# Minibinder substitutions against a DUF1540 protein

The target is a DUF1540 domain-containing protein from Nocardia ignorata.

Target sequence: MAGLVFKCTVSDCSYNHDGCHAYAINVADNNGSADCGTFIPLSIKGGLDTVTSMVGACQRADCLHNRHLECAASDTHVGPGEGEHTARCLTYSAR

Starting minibinder: SFIEFIRLILRVAKRIDKKSGSYQILLAHFKKGASEETLAFQVVILSLRYPKKFKRKKKEVEKEN

Structure prediction before any mutation:
């Protein structure tokens, strides 16, 4: 199964409660960074408890794993980004 | 413009259920200045979760503008 969000260490994300429960995430281009655009730092619980997220779209077309704006990596890992309240795809690998 | 379209979507989502997590999430993305690509992705996700009801209301509000 491609694009599965295997692990997310962004603890202040509303979707992260024992893993990412967003229906899907997008990976956005942020000045060379591959950011998780779905990240939301709200205090409320987001997503569905029965859902395991996957990358639904990836704007980093220069990533080795990007196939037609989708992610072909088997497992992805999301972690803290460079700035406050940011998250990034740690699986991103520039060609 | 796409931003004006998102404002319309937010108005529709509020009319459907202003306390819903979907409305609150889309509003949060909009307020934080998310890119147009991110906003488009989030609108698609809302459509997948509430396809018939949300889509019909969006169209009705769009016509009022």
């Amino acid at each position: 199964m491609a694009g599965l969000v295997f692990k997310c260490t962004v603890s202040d994300c509303s979707y992260n409660h024992d893993g990412c429960h967003a229906y899907a995430i997008n990976v956005a281009d942020n000045n060379g960074s591959a950011d998780c655009g779905t990240f939301i730092p709200l205090s409320i619980k987001g997503g569905l408890d029965t859902v395991t997220s996957m990358v639904g779209a990836c704007q980093r077309a220069d990533c080795l794993h990007n196939r037609h704006l989708e992610c072909a990596a088997s497992d992805t890992h999301v972690g803290p980004g460079e700035g406050e309240h940011t998250a990034r795809c740690l699986t991103y690998s520039a060609r | 413009s796409f931003i004006e379209f998102i404002r319309l979507i937010l108005r529709v989502a509020k009319r459907i259920d202003k306390k819903s997590g979907s409305y609150q999430i889309l509003l949060a993305h909009f307020k934080k200045g998310a890119s147009e690509e991110t906003l488009a992705f989030q609108v698609v996700i809302l459509s997948l979760r509430y396809p018939k009801k949300f889509k019909r209301k969006k169209k009705e509000v769009e016509k009022e503008n």

Nothing here is measured in a lab: the structures and the effect of each substitution are computed predictions.

## Step 1: K32Q, T38S, I45T, L48R

Together, K32Q, T38S, I45T and L48R are expected to reduce affinity, so the starting design remains the running best. Originally, binder Lys32 hydrogen-bonds to the backbone of target Phe39, and binder Thr38 to target Asn26, while binder Ile45 and Leu48 rest against target Tyr23. The variant cannot be placed reliably. Making that aromatic ring's neighbours more polar may contribute, but no substitution is isolated.

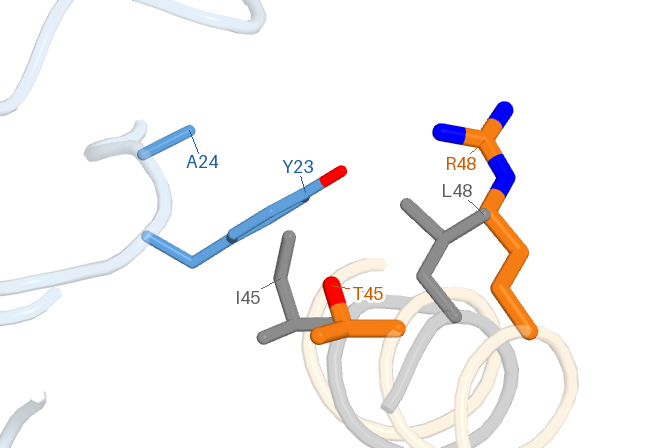
I45T and L48R overlaid on the earlier pose near target Tyr23 and Ala24, with old side chains gray, new ones orange and target residues blue. Each close-up shows one of several predicted models, with close polar atoms joined by dashes; the description keeps to bonds found in a majority of the models.

## Step 2: F41N, I45S

With F41N and I45S, the design is predicted to bind more tightly and becomes the running best. Both shrink side chains on helix 3, and the pose shifts. Binder Phe41 covered target Ala24, Ile25, Asn26, Gly56 and Ala57, whereas Asn41 meets target Tyr23. Binder position 45 moves from Tyr23 to target Leu48.

On helix 2, binder Ile25 gains target Ser14 and Gly46, and binder Ala28 gains target Ile40. Binder Lys32 loses its hydrogen bond, while binder Glu37 and Thr38 lose packing against target Gln59 and Gly37, respectively. Less bulk may let the helices settle better, though neither substitution can be credited alone.

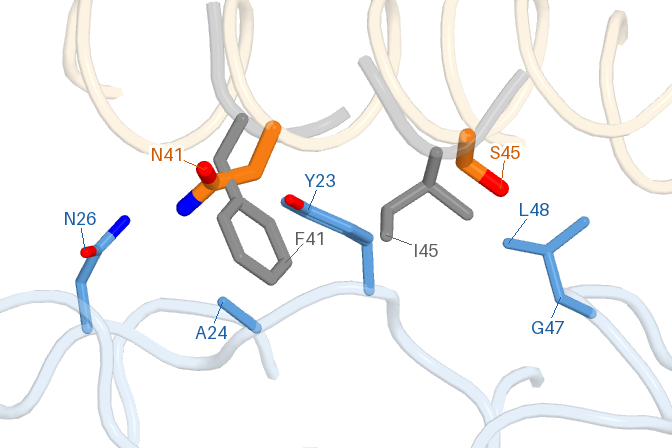
F41N and I45S by target Tyr23, Asn26 and Leu48, with the old binder overlaid on the new pose.

## Step 3: S45W

S45W is predicted to be very harmful and is discarded. Binder Ser45 sits against target Leu48, and with tryptophan there the model finds no dependable pose. The large indole probably does not fit.

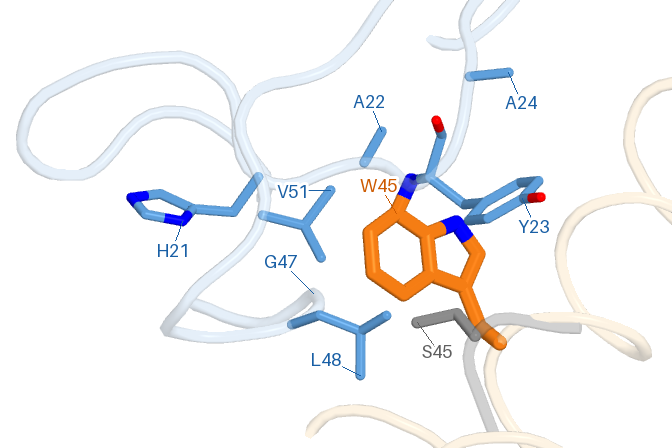
S45W near target Tyr23, Gly47 and Leu48.

## Step 4: V44E

V44E is expected to leave affinity about unchanged and is not kept. Valine and glutamate at binder position 44 both lean on target Tyr23. Glutamate's methylene groups may supply the contact while its charge stays in water.

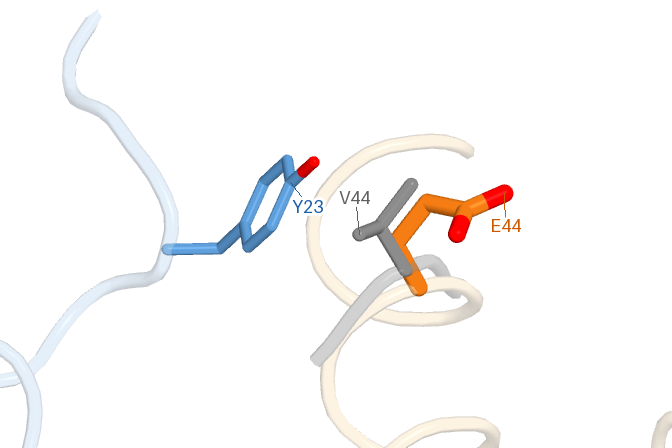
V44E beside target Tyr23.

## Step 5: Q42Y, S45I

Q42Y with S45I makes the design much less likely to bind, by the model, and the pair is dropped. In the running best, binder Gln42 hydrogen-bonds to target Tyr15 and binder Ser45 touches target Leu48. The variant's placement is uncertain, and added bulk at either position could be responsible.

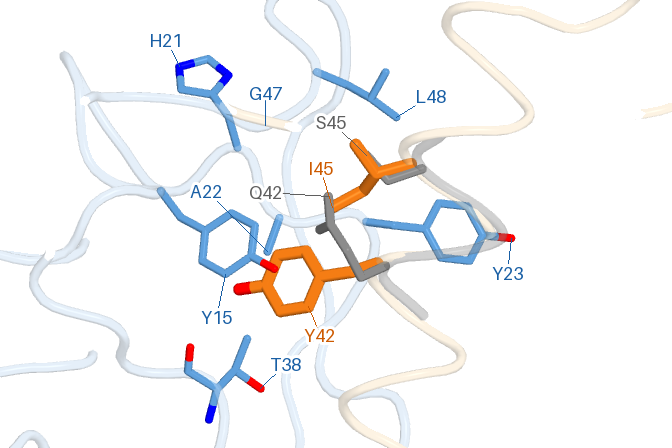
Q42Y and S45I overlaid on the earlier pose near target Tyr15, Tyr23 and Leu48.

## Step 6: T38E

T38E is expected to reduce affinity sharply, so threonine stays. Binder Thr38 hydrogen-bonds to target Asn26, and the glutamate variant has no convincing pose. A longer, charged side chain may be unable to fit this close polar contact.

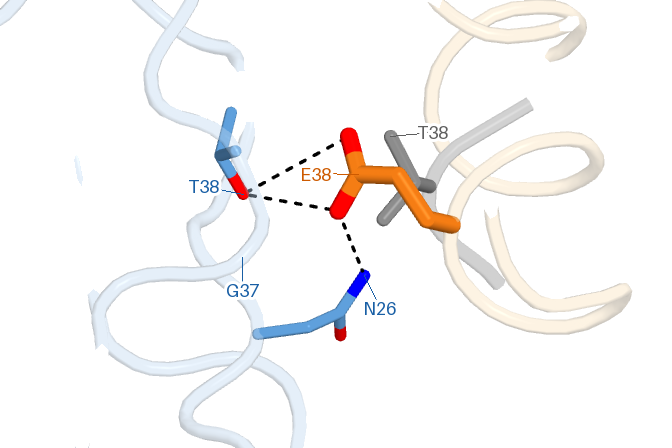
T38E near target Asn26, Gly37 and Thr38.

## Step 7: S45A

S45A is predicted to be harmless, without displacing the running best. Binder Ala45 touches target Leu48 just as serine does, suggesting that the hydroxyl is dispensable.

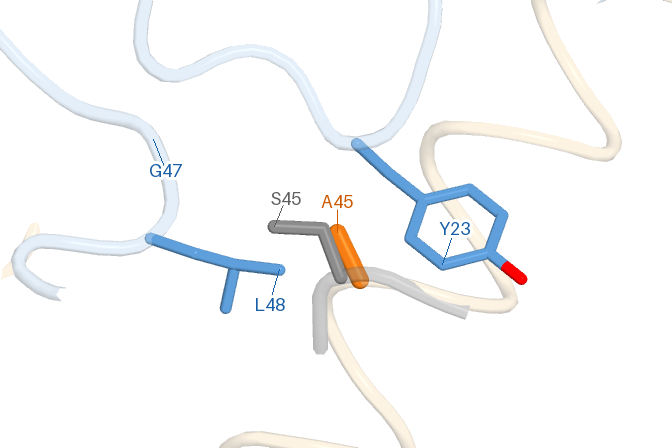
S45A near target Tyr23, Gly47 and Leu48.

## Step 8: A28P

With A28P, the design is predicted to bind far more weakly, and alanine is retained. Binder Ala28 nestles against target Ile40 and Leu42, but the proline variant has no trustworthy placement. Proline lacks the amide hydrogen that a helix needs and probably distorts helix 2.

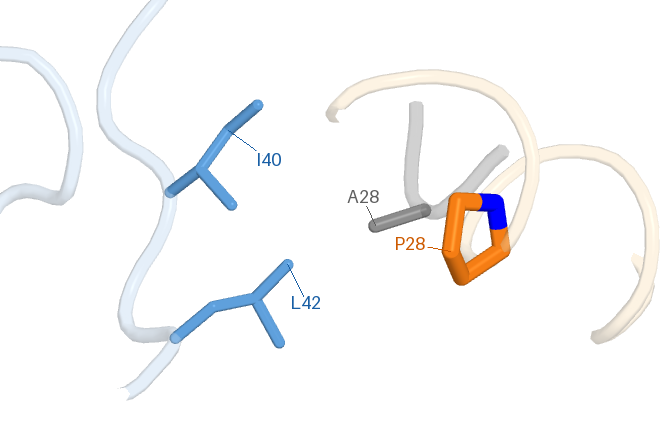
A28P facing target Ile40 and Leu42.

## Step 9: K19F, Q24V, N41S, V44M

The combination of K19F, Q24V, N41S and V44M is predicted to be harmful and is not kept. Binder Val24 and Met44 preserve the contacts with target Ile44 and Tyr23, respectively. However, binder Ser41 only grazes Tyr23, Ala24 and Asn26 on the target, where Asn41 sat against Tyr23. In the binder's loop, Phe19 loses lysine's faint contact with target Ile44. Binder Ile25 also slips off target Ser14 and Gly46, so looser packing across both helices may explain the result.

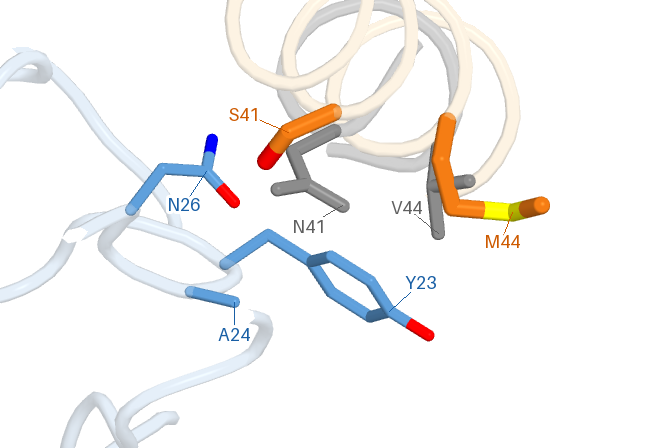
N41S and V44M near target Tyr23, Ala24 and Asn26.

## Step 10: S45D

S45D is expected to have little effect on affinity, and serine stays. Binder Asp45 keeps the contact with target Leu48. Alongside the alanine and tryptophan variants, this suggests that size matters more than polarity here.

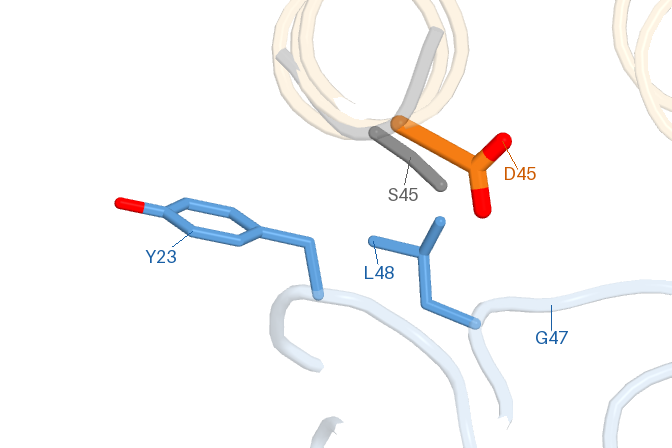
S45D near target Tyr23, Gly47 and Leu48.

## Step 11: L27N

L27N is expected to enhance affinity greatly and joins the running best. Neither leucine nor asparagine at this position on binder helix 2 touches the target consistently, so the contacts do not explain the gain. An indirect effect on the binder's own structure is possible.

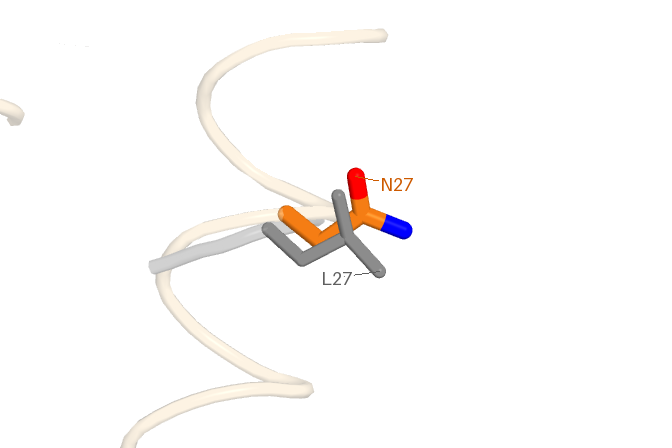
L27N, with no target residue close enough to be drawn.

## Step 12: K32V, N41Y, Q42I, S45I

Combining K32V, N41Y, Q42I and S45I is predicted to be very harmful, and none is adopted. The running best has binder Lys32 brushing target Phe39 and Ile40, with binder Asn41, Gln42 and Ser45 meeting target Tyr23, Tyr15 and Leu48, respectively. No reliable pose emerges for the variant. As in step 5, isoleucine may crowd position 45, though it never appears as a lone substitution.

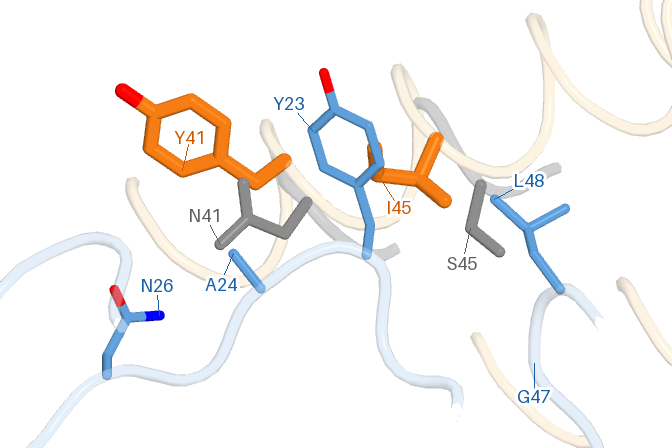
N41Y and S45I overlaid on the earlier pose near target Tyr23, Asn26 and Leu48.

## Step 13: I25V, H29N, E37Q, R49M

With I25V, H29N, E37Q and R49M, the model finds binding far less likely, and the running best stands. Binder Ile25 lies against target Ser14, Tyr15, Ile40 and Gly46. Binder His29 hydrogen-bonds to Tyr15 and rests on target Thr38 and Ile40. The variant's pose is unresolved. Since binder Glu37 and Arg49 make only glancing contacts, shrinking the helix 2 residues is the likelier cause.

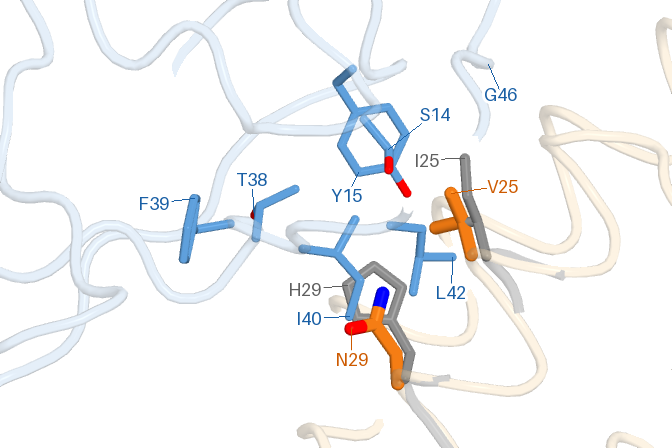
I25V and H29N overlaid on the earlier pose near target Tyr15, Thr38 and Ile40.

## Step 14: L8R, Q24D, N27T, H29S

A design carrying L8R, Q24D, N27T and H29S is predicted to bind much more weakly and is set aside. It cannot be positioned with confidence. Serine is probably too short to reproduce binder His29's bond to target Tyr15, and Q24D puts a charge beside hydrophobic target Ile44. Binder Leu8 and Asn27 have no lasting target contacts, but replacing them could matter indirectly.

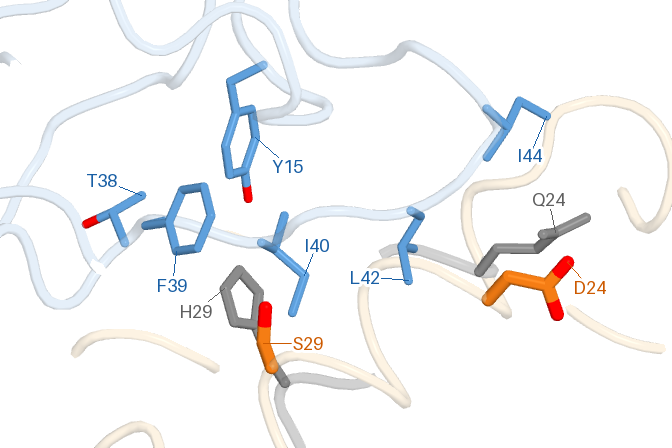
Q24D and H29S overlaid on the earlier pose near target Tyr15, Ile40 and Ile44.

## Step 15: Q24D, A28P, V44E, E62L

Q24D, A28P, V44E and E62L together are expected to reduce affinity greatly and are discarded. Binder Gln24, Ala28 and Val44 normally meet target Ile44, the Ile40/Leu42 patch and Tyr23, respectively, while binder Glu62 makes no regular contact. The variant lacks a dependable pose. The proline may be enough to explain this, given its effect alone in step 8.

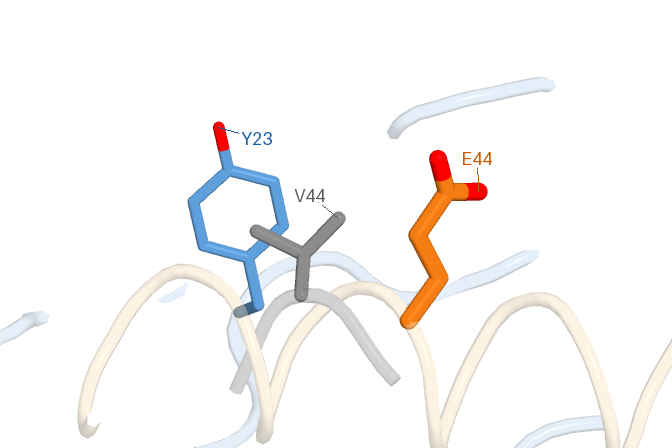
V44E overlaid on the earlier pose beside target Tyr23.

## Step 16: L8K, K32I

The pair L8K and K32I is predicted to be very harmful and is not carried forward. Binder Lys32 only skims target Phe39 and Ile40, and binder Leu8 has no consistent target contact, so the old contacts hardly explain why the pose becomes uncertain. A charge at position 8 might disturb how helix 1 packs within the binder.

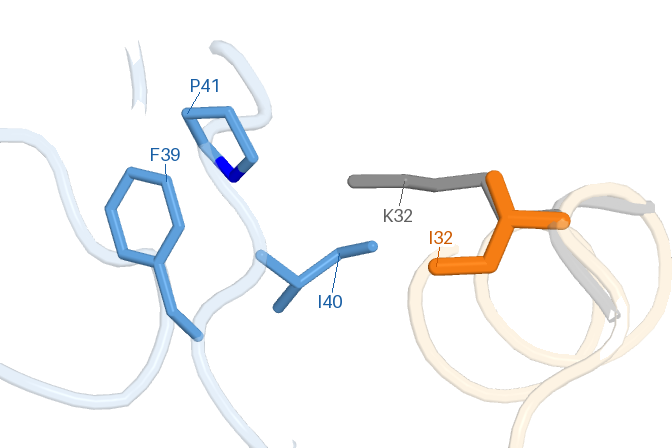
K32I overlaid on the earlier pose near target Phe39, Ile40 and Pro41.

## Step 17: Q24M, H29F, L48A, R49I

Q24M, H29F, L48A and R49I leave the design much less likely to bind, by the model, and are dropped. No convincing pose is found. Phenylalanine cannot make binder His29's hydrogen bond to target Tyr15, and alanine removes most of the side chain that binder Leu48 lays against target Tyr23 and Leu48. Either loss could matter, as could the changes at binder 24 and 49, beside target Ile44 and Leu48.

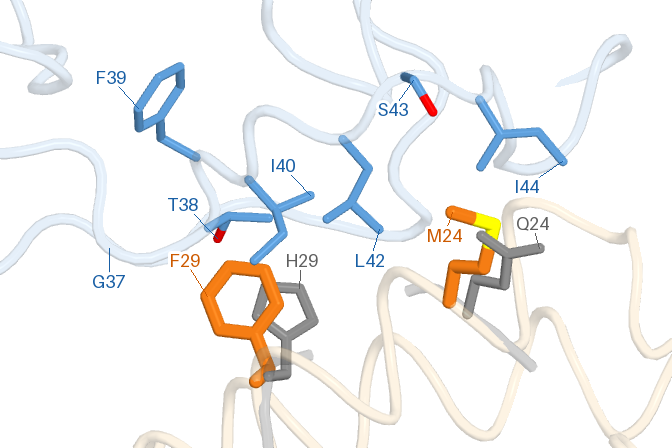
Q24M and H29F overlaid on the earlier pose near target Thr38, Ile40 and Ile44.

## Step 18: K32I, N41F, Q42A, K58M

The set K32I, N41F, Q42A and K58M is expected to enhance affinity and becomes the running best. Binder Phe41 keeps asparagine's contact with target Tyr23 and extends to target Ala24, Ile25 and Gly56. Binder Ala42 gives up glutamine's hydrogen bond and merely brushes target Tyr15. Binder Ile32 grazes target Ile40, and position 58 still has no lasting contact.

Elsewhere, binder Ser35 takes over hydrogen bonding to target Asn26 from binder Thr38, which now bonds to the backbone of target Gly37. Binder Arg49 settles against target Leu48, while binder Ile25 loses target Ile40. Phenylalanine, removed in step 2, may fit better with small neighbours at 42 and 45, although its contribution is not isolated.

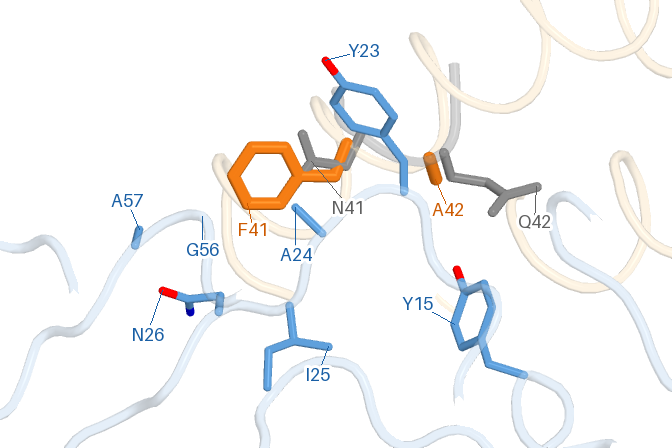
N41F and Q42A near target Tyr15, Tyr23, Ala24, Ile25 and Gly56.

## Step 19: I25V, S45F

With I25V and S45F, the design is predicted to bind far more weakly, and the running best is unchanged. Valine shortens the binder side chain that reaches target Ser14, Tyr15 and Gly46, while phenylalanine adds a ring beside target Leu48. The pose is no longer reliable. Crowding at binder position 45 would agree with step 3, but I25V may share the blame.

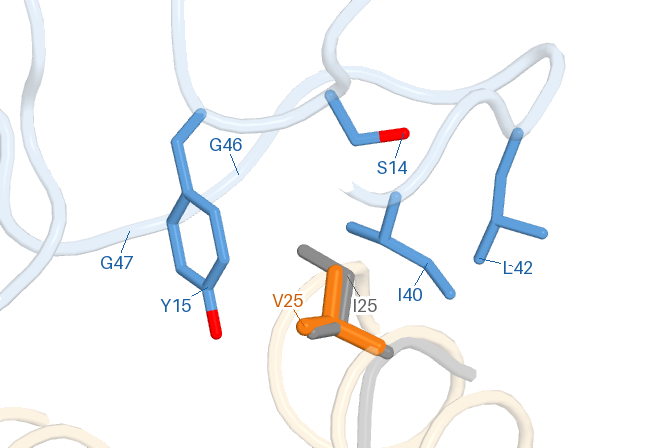
I25V overlaid on the earlier pose near target Ser14, Tyr15 and Gly46.

## The final design

The best design overall comes from step 18 and is predicted to bind much more tightly than the start, with a confidently modelled interface. It carries L27N, K32I, Q42A, I45S and K58M, with the original Phe41 restored.

Final sequence: SFIEFIRLILRVAKRIDKKSGSYQILNAHFKIGASEETLAFAVVSLSLRYPKKFKRKMKEVEKEN

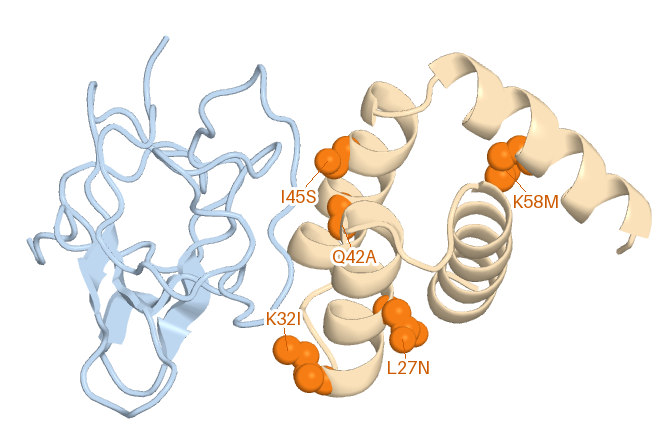
The final complex, with the target pale blue, the binder pale orange and side chains that differ from the start as orange spheres.

## What the target wants from a binder

The predictions favor two helices laid across the target's loops. On binder helix 2, they favor Gln24 against target Ile44, hydrophobic Ile25 against target Ser14, Tyr15 and Gly46, and small Ala28 against target Ile40 and Leu42. Binder His29 supplies both packing and a hydrogen bond to Tyr15. Asparagine is strongly preferred to leucine at binder 27, for reasons the contacts do not reveal.

On helix 3, the favored arrangement surrounds target Tyr23 with binder Phe41, Val44 and Leu48, with small residues at binder 42 and 45. In earlier designs, position 44 tolerates glutamate and position 45 accepts alanine or aspartate. The short, polar binder residues Ser35 and Thr38 hydrogen-bond to target Asn26 and the Gly37 backbone.

The clearest things to avoid, by the model, are tryptophan at binder 45, proline at 28 and glutamate at 38. Other bulky residues at 45, shortening Ile25, replacing His29 or Leu48, and a positive charge at 8 also look unfavorable, though that evidence comes only from combined substitutions.